Substitutions in a nanobody designed against a DUF3310 domain-containing protein

The target was a DUF3310 domain-containing protein, or possibly one domain of it, with the sequence: MADDPINPKHYAGTECAEIGERLTGNSYQVLKYNWRLGKKDAATIELGKSIWYLDREIELAWAGWRPPTALVLPTDAWFYERYRHRDDHVQAVAINLINWNRHGDRDCLHILRAELTKLHHTLEENN

The starting nanobody had the sequence: QVQLQESGGGLVQPGGSLRLSCAASGTIVSERNLGWYRQAPGKERELVASIYGPTYKFYAESVEGRFTISRDNVKNTLYLQMNSLKPEDTAMYYCRDFSKKSWGQGTQVTVSS

The site was almost entirely helical. It combined nonpolar target residues (A92, I95, I111, A114) with acidic ones (D76, D88, D105, D107, E115) and a polar group comprising N99, R102 and H103. Numbering is sequential along each chain and follows no antibody scheme.

All structures and outcomes were computed predictions, and none was confirmed by experiment. Each design was made from, and compared with, the best nanobody so far, called the parent sequence.

1. Y56E with S99L was predicted to be damaging. In the parent sequence, Y56 of CDR2 lay against target D88 and A92, while S99 of CDR3 grazed target D76, N99, R102 and H103. The variant could not be placed reliably. A glutamate beside target D88 may have been repelled, although the leucine could also have contributed.

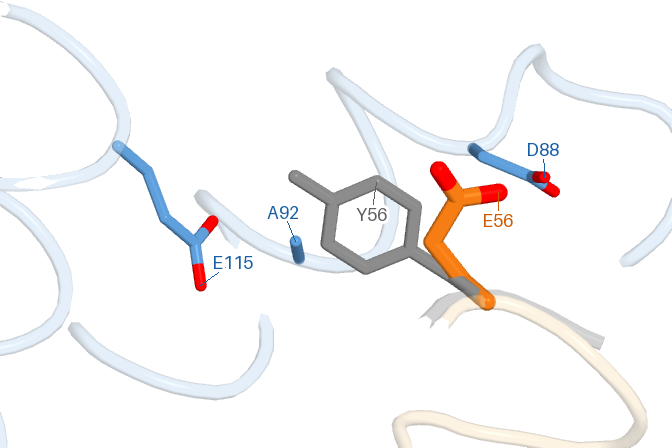
Y56E is overlaid on the parent pose near target D88, A92 and E115, with the old side chain gray, the new one orange and target residues blue. In every panel, a dashed line is a polar contact in that particular model; a bond that most other predictions lack is treated as absent in the text.

2. The combination of Y59V, R96G and S99N was inferior by the score. Y59 of CDR2 had only brushed target K118, but R96 of CDR3 had formed a salt bridge with target D105, which glycine cannot make. That loss was a plausible cause, though no dependable pose emerged to show what the new residues did.

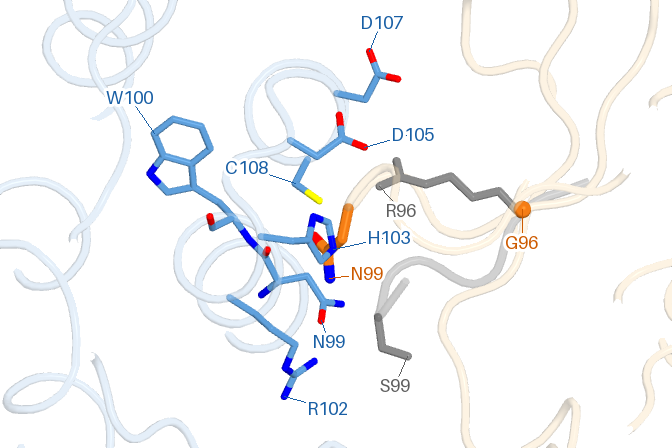
S99N and R96G are overlaid on the parent pose near target N99, R102, H103 and D105.

3. T55I with R96V was likewise inferior by the score. T55 of CDR2 had hydrogen-bonded to target D88, so each substitution replaced the polar partner of an aspartate with a hydrocarbon side chain. The variant's placement was uncertain, perhaps because two carboxylates were left unpaired.

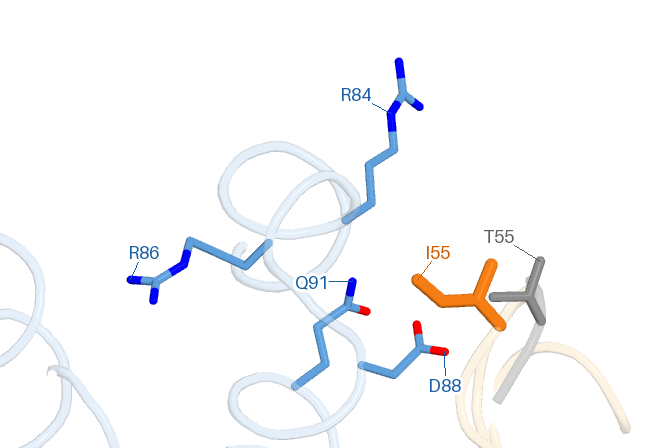
T55I is shown with target R84, R86, D88 and Q91.

4. Together, E31V, Y56V and S99N were predicted to be strongly advantageous, and this design became the parent sequence. Where serine had made only glancing contact, nanobody N99 hydrogen-bonded to target D76 and N99 and made backbone hydrogen bonds with target R102 and H103. An amide reaches farther than a serine hydroxyl and offers separate donor and acceptor groups, which may have suited this polar patch. V56 retained the contacts with target D88 and A92 and added E115, whereas position 31 of CDR1 had no persistent contact before or after.

The pose also shifted. Y52 of CDR2 exchanged its hydrogen bond to target N96 for one to Q91, and framework L47 met target D107, while N33 lost its bond to target Y80 and F58 left target E115. The gain could not be assigned to any single substitution.

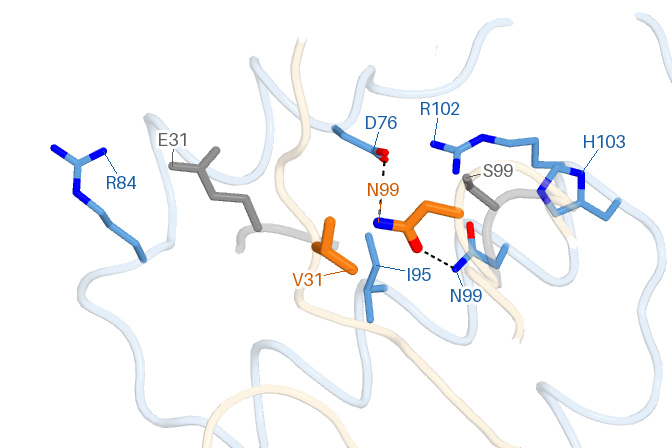
S99N and E31V are shown with target D76, N99, R102 and H103.

5. V56T with R96Y was far inferior by the score. Threonine has nearly the shape of valine but introduced a hydroxyl where V56 had rested against target D88, A92 and E115. Tyrosine lacked the charge that had paired R96 with target D105. No reliable complex was obtained, and either change could have been responsible.

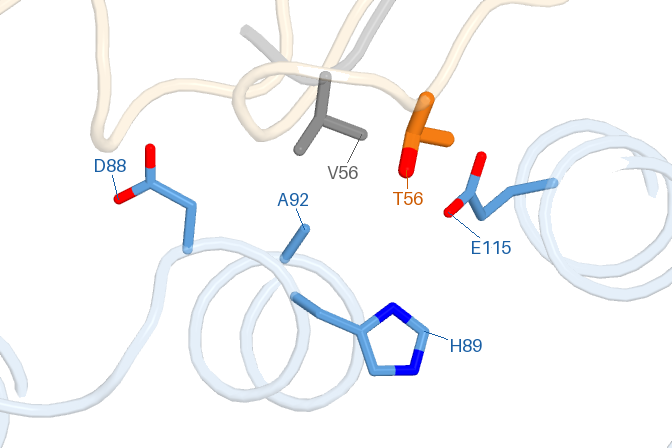
V56T is shown with target D88, H89, A92 and E115.

6. Pairing S50W with R96Y was predicted to be severely damaging. The small S50 of CDR2 had sat against target I111, where an indole ring may have been too bulky. The pose was unresolved, however, and loss of the salt bridge to target D105 offered an equally good explanation.

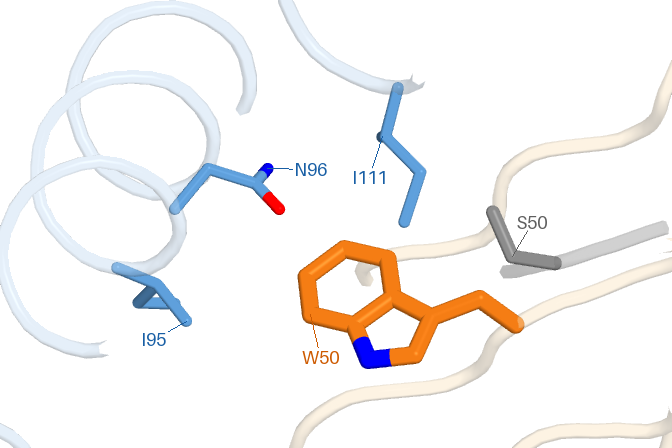
S50W is shown with target I95, N96 and I111.

7. The design carrying S30G, F58Y and N99R was markedly inferior by the score. In CDR1, G30 gave up only a faint contact with target Y80, and in CDR2, Y58 covered target H110, I111 and A114 as phenylalanine had. R99 still lay against target D76 but made none of the asparagine's hydrogen bonds. Their loss was the likeliest cause, and a positive charge beside the aspartate apparently did not compensate.

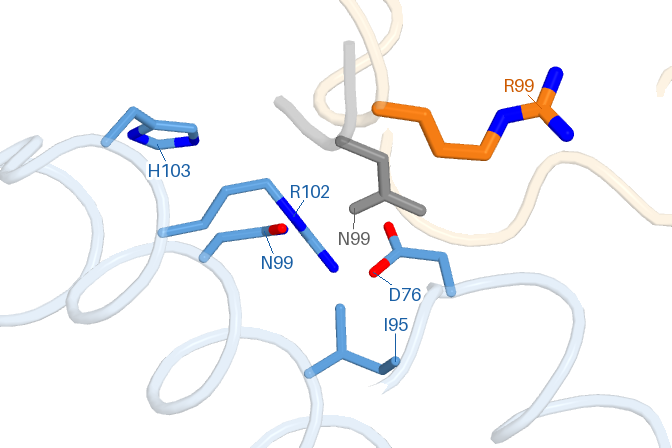
Nanobody N99R is shown with target D76, N99, R102 and H103.

8. N33D with Y52R was predicted to be highly damaging. N33 of CDR1 had lightly touched target I95, N96 and N99, while Y52 had bonded to target Q91 and packed against Q91, A92 and I95. Both substitutions brought charge close to target I95, where shedding water would probably be costly, but there was no trustworthy pose to confirm this.

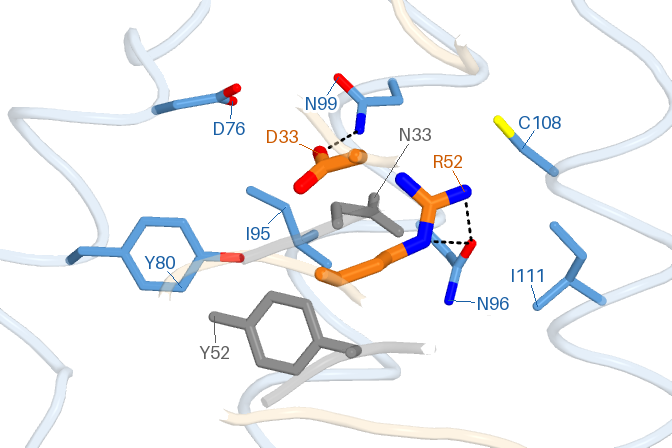
Y52R and N33D are shown with target Y80, I95, N96 and N99.

9. R32Q, F98Q and N99T gave a design that was far inferior by the score. R32 of CDR1 had no lasting contact, but F98 of CDR3 had packed against target C108 and I111 and made a backbone hydrogen bond with H103. The variant had no well-defined placement. Glutamine was presumably a poor match for that nonpolar surface, and threonine may have been too short to reproduce the asparagine's bonds.

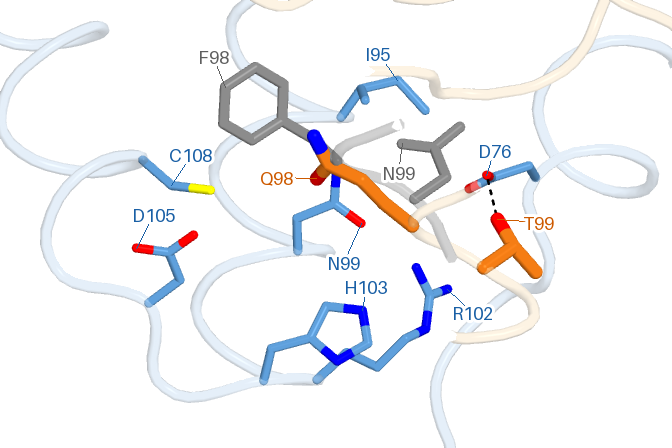
Nanobody N99T and F98Q are shown with target D76, N99, H103 and C108.

10. At the same positions, R32G, F98A and N99L were predicted to be severely damaging. Alanine removed the ring that had covered target C108 and I111, and leucine, though close to asparagine in size, offered no side-chain hydrogen bonds to target D76 or N99. Losing packing and polar contacts together could explain why no credible pose was found.

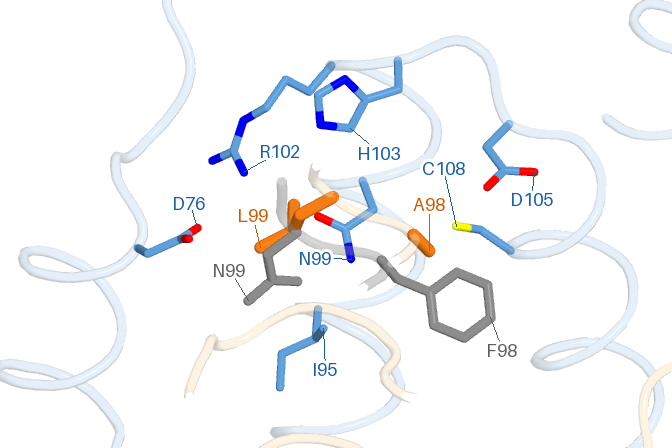
Nanobody N99L and F98A are shown with target D76, N99, H103 and C108.

11. By the score, R96G with N99F was greatly inferior. The design lacked both the arginine that had paired with target D105 and the amide that had bonded to target D76 and N99. Its position on the target was uncertain, consistent with CDR3 having lost two polar anchors.

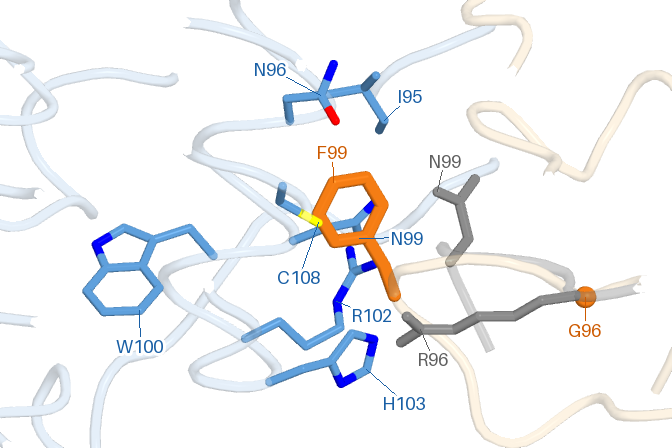
Nanobody N99F and R96G are overlaid on the parent pose near target N99, R102, H103 and C108.

12. N33L with F98M was predicted to be advantageous, and both substitutions entered the parent sequence. L33 kept the light contacts with target I95, N96 and N99 and extended them to C108 and I111. M98 stayed against target I111, although the phenylalanine's packing with target C108 and backbone bond with H103 disappeared. Leucine and the flexible methionine may have fitted the nonpolar patch better as a pair, but the contacts alone did not clearly explain the gain.

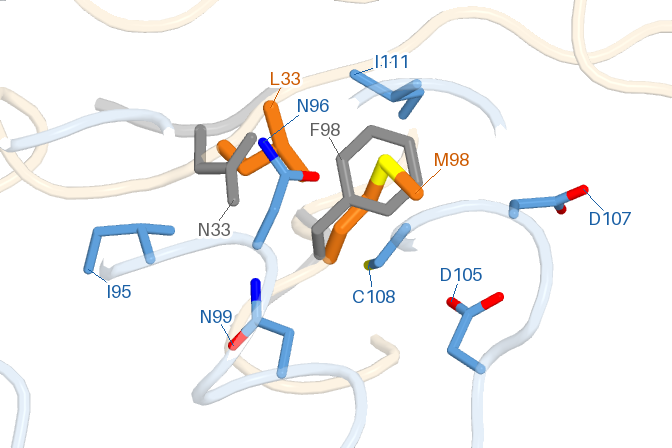
F98M and N33L are shown with target I95, N96, C108 and I111.

13. S50R combined with M98D was far inferior by the score. Where serine had only grazed target I111, R50 packed against it, hydrogen-bonded to target N96 and formed a salt bridge with E115. L33 and F58 also gained packing with target I95 and E115, respectively. However, D98 left target I111 and merely brushed N99 and H103, while framework Y37 and L47 lost target D107. The added contacts seemingly could not offset the cost of a carboxylate in nonpolar and acidic surroundings, or of accommodating arginine.

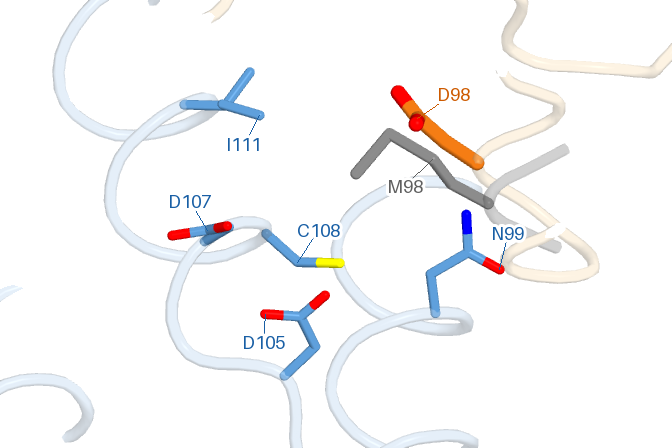
M98D is shown with target D105, D107, C108 and I111.

14. The substitutions S50G, V56T and N99I were predicted to be strongly damaging. Glycine removed a side chain marginally in contact with target I111, and threonine added polarity beside target A92. Isoleucine could not supply the amide's bonds to target D76 and N99, probably the greater loss, although the variant could not be positioned with confidence.

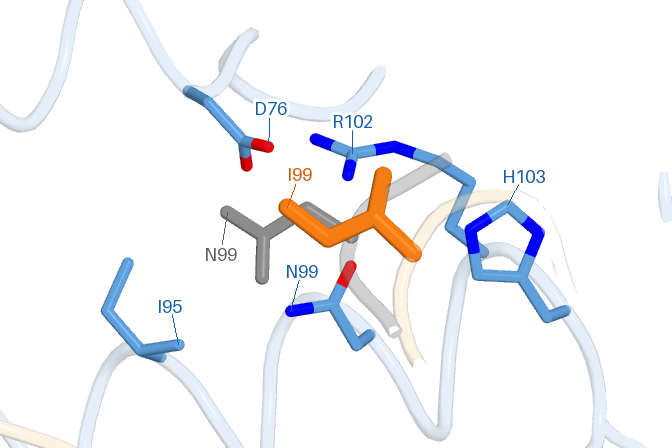
Nanobody N99I is shown with target D76, N99, R102 and H103.

15. A design with S50K, Y52L and F58L, all in CDR2, was markedly inferior by the score. The ring of Y52 had covered target Q91, A92 and I95, and that of F58 had covered target H110, I111 and A114. Leucines offered less surface and no hydroxyl for target Q91, while lysine brought charge near target I111. Any of these might account for the lack of a reliable pose.

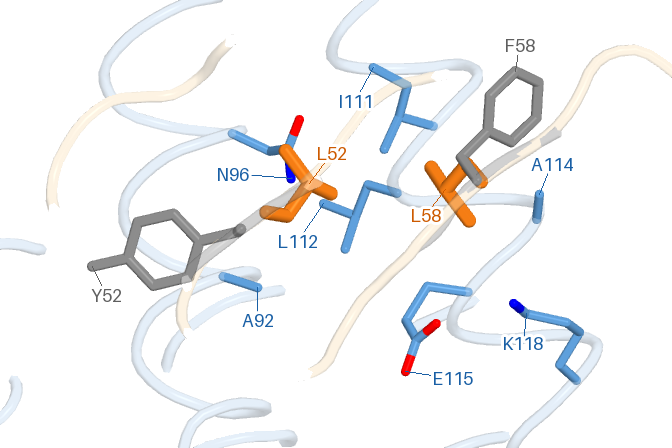
Y52L and F58L are overlaid on the parent pose near target A92, I111, A114 and E115.

16. L33Y, F58P and N99S were together predicted to be highly damaging. Tyrosine may have crowded the space that leucine occupied near target I95 and I111. Proline removed the ring lying on target H110, I111 and A114 and constrained the backbone, and serine shortened the reach toward target D76. Without a dependable structure, these explanations remained conjectural.

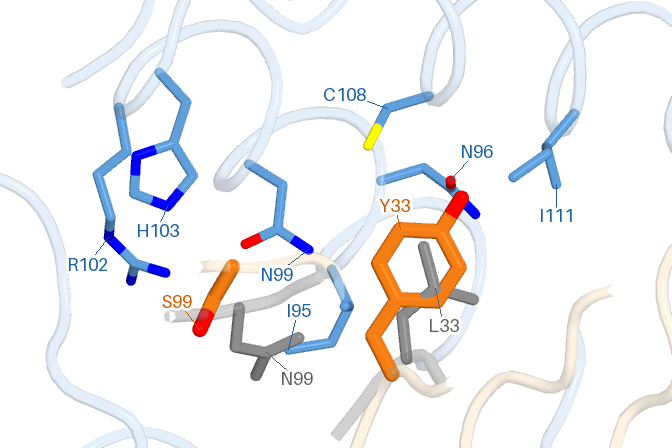
Nanobody N99S and L33Y are overlaid on the parent pose near target I95, N99, H103 and I111.

17. With R32N, M98Y and N99S, the design was far inferior by the score. In this parent sequence R32 formed a salt bridge with target D76, which N32 scarcely reached. S99 kept only the backbone bond with target H103. Y98 made a backbone bond with that histidine too, but packed against target D105 and C108 instead of I111.

In CDR1, I28 lost target A77 and Y80, V31 traded target F79 for A77, and L33 gained packing with target N99 and a backbone bond with D76. The loss of side-chain bonds to target D76 was a reasonable, though not isolated, explanation for the outcome.

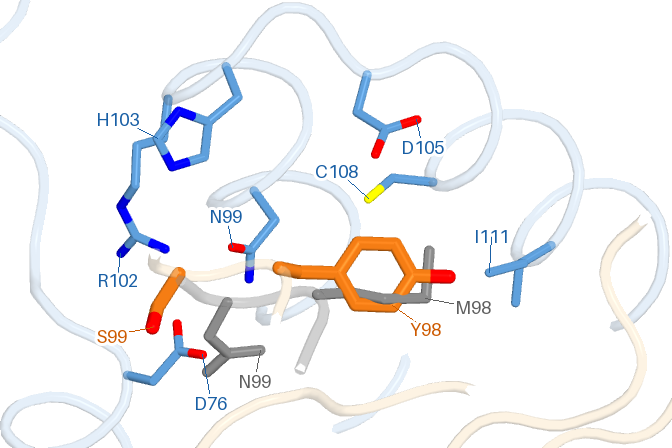
Nanobody M98Y and N99S are shown with target D76, H103, D105, C108 and I111.

The best sequence overall was design 12, which carried E31V, N33L, Y56V, F98M and S99N. It was far superior to the starting nanobody by the score, and its interface was predicted with confidence.

Its sequence was: QVQLQESGGGLVQPGGSLRLSCAASGTIVSVRLLGWYRQAPGKERELVASIYGPTVKFYAESVEGRFTISRDNVKNTLYLQMNSLKPEDTAMYYCRDMNKKSWGQGTQVTVSS

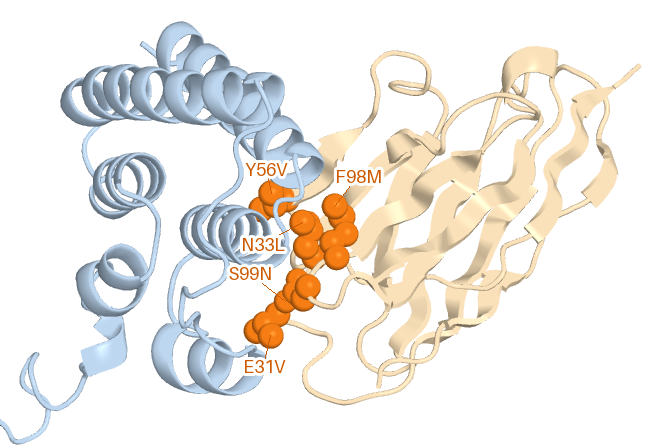
The final complex is shown with the target pale blue, the nanobody pale orange and the side chains that differ from the start as orange spheres.

Because substitutions were always made in groups, preferences at single positions are inferences. The predictions favored a binder that supplied charged or hydrogen-bonding partners to the target's aspartates. Nanobody R32, N99 and K100 converged on target D76, R96 paired with target D105, T55 bonded to target D88, and Y37 bonded to target D107. Arginine at nanobody position 96 and asparagine at 99 had the most consistent support, since every design that replaced either was inferior.

Among those polar anchors, the predictions favored uncharged packing. This came from aromatic rings at nanobody positions 52 and 58, a compact valine at 56 against target A92, and methionine at 98 accompanied by leucine at 33 near target I111. Nanobody I28 and V31 added nonpolar contact with target Y80. The predictions disfavored designs that put acidic side chains at nanobody positions 33, 56 or 98, large side chains in place of S50, or small or polar ones at 98, and additional contacts did not rescue designs that gave up established ones.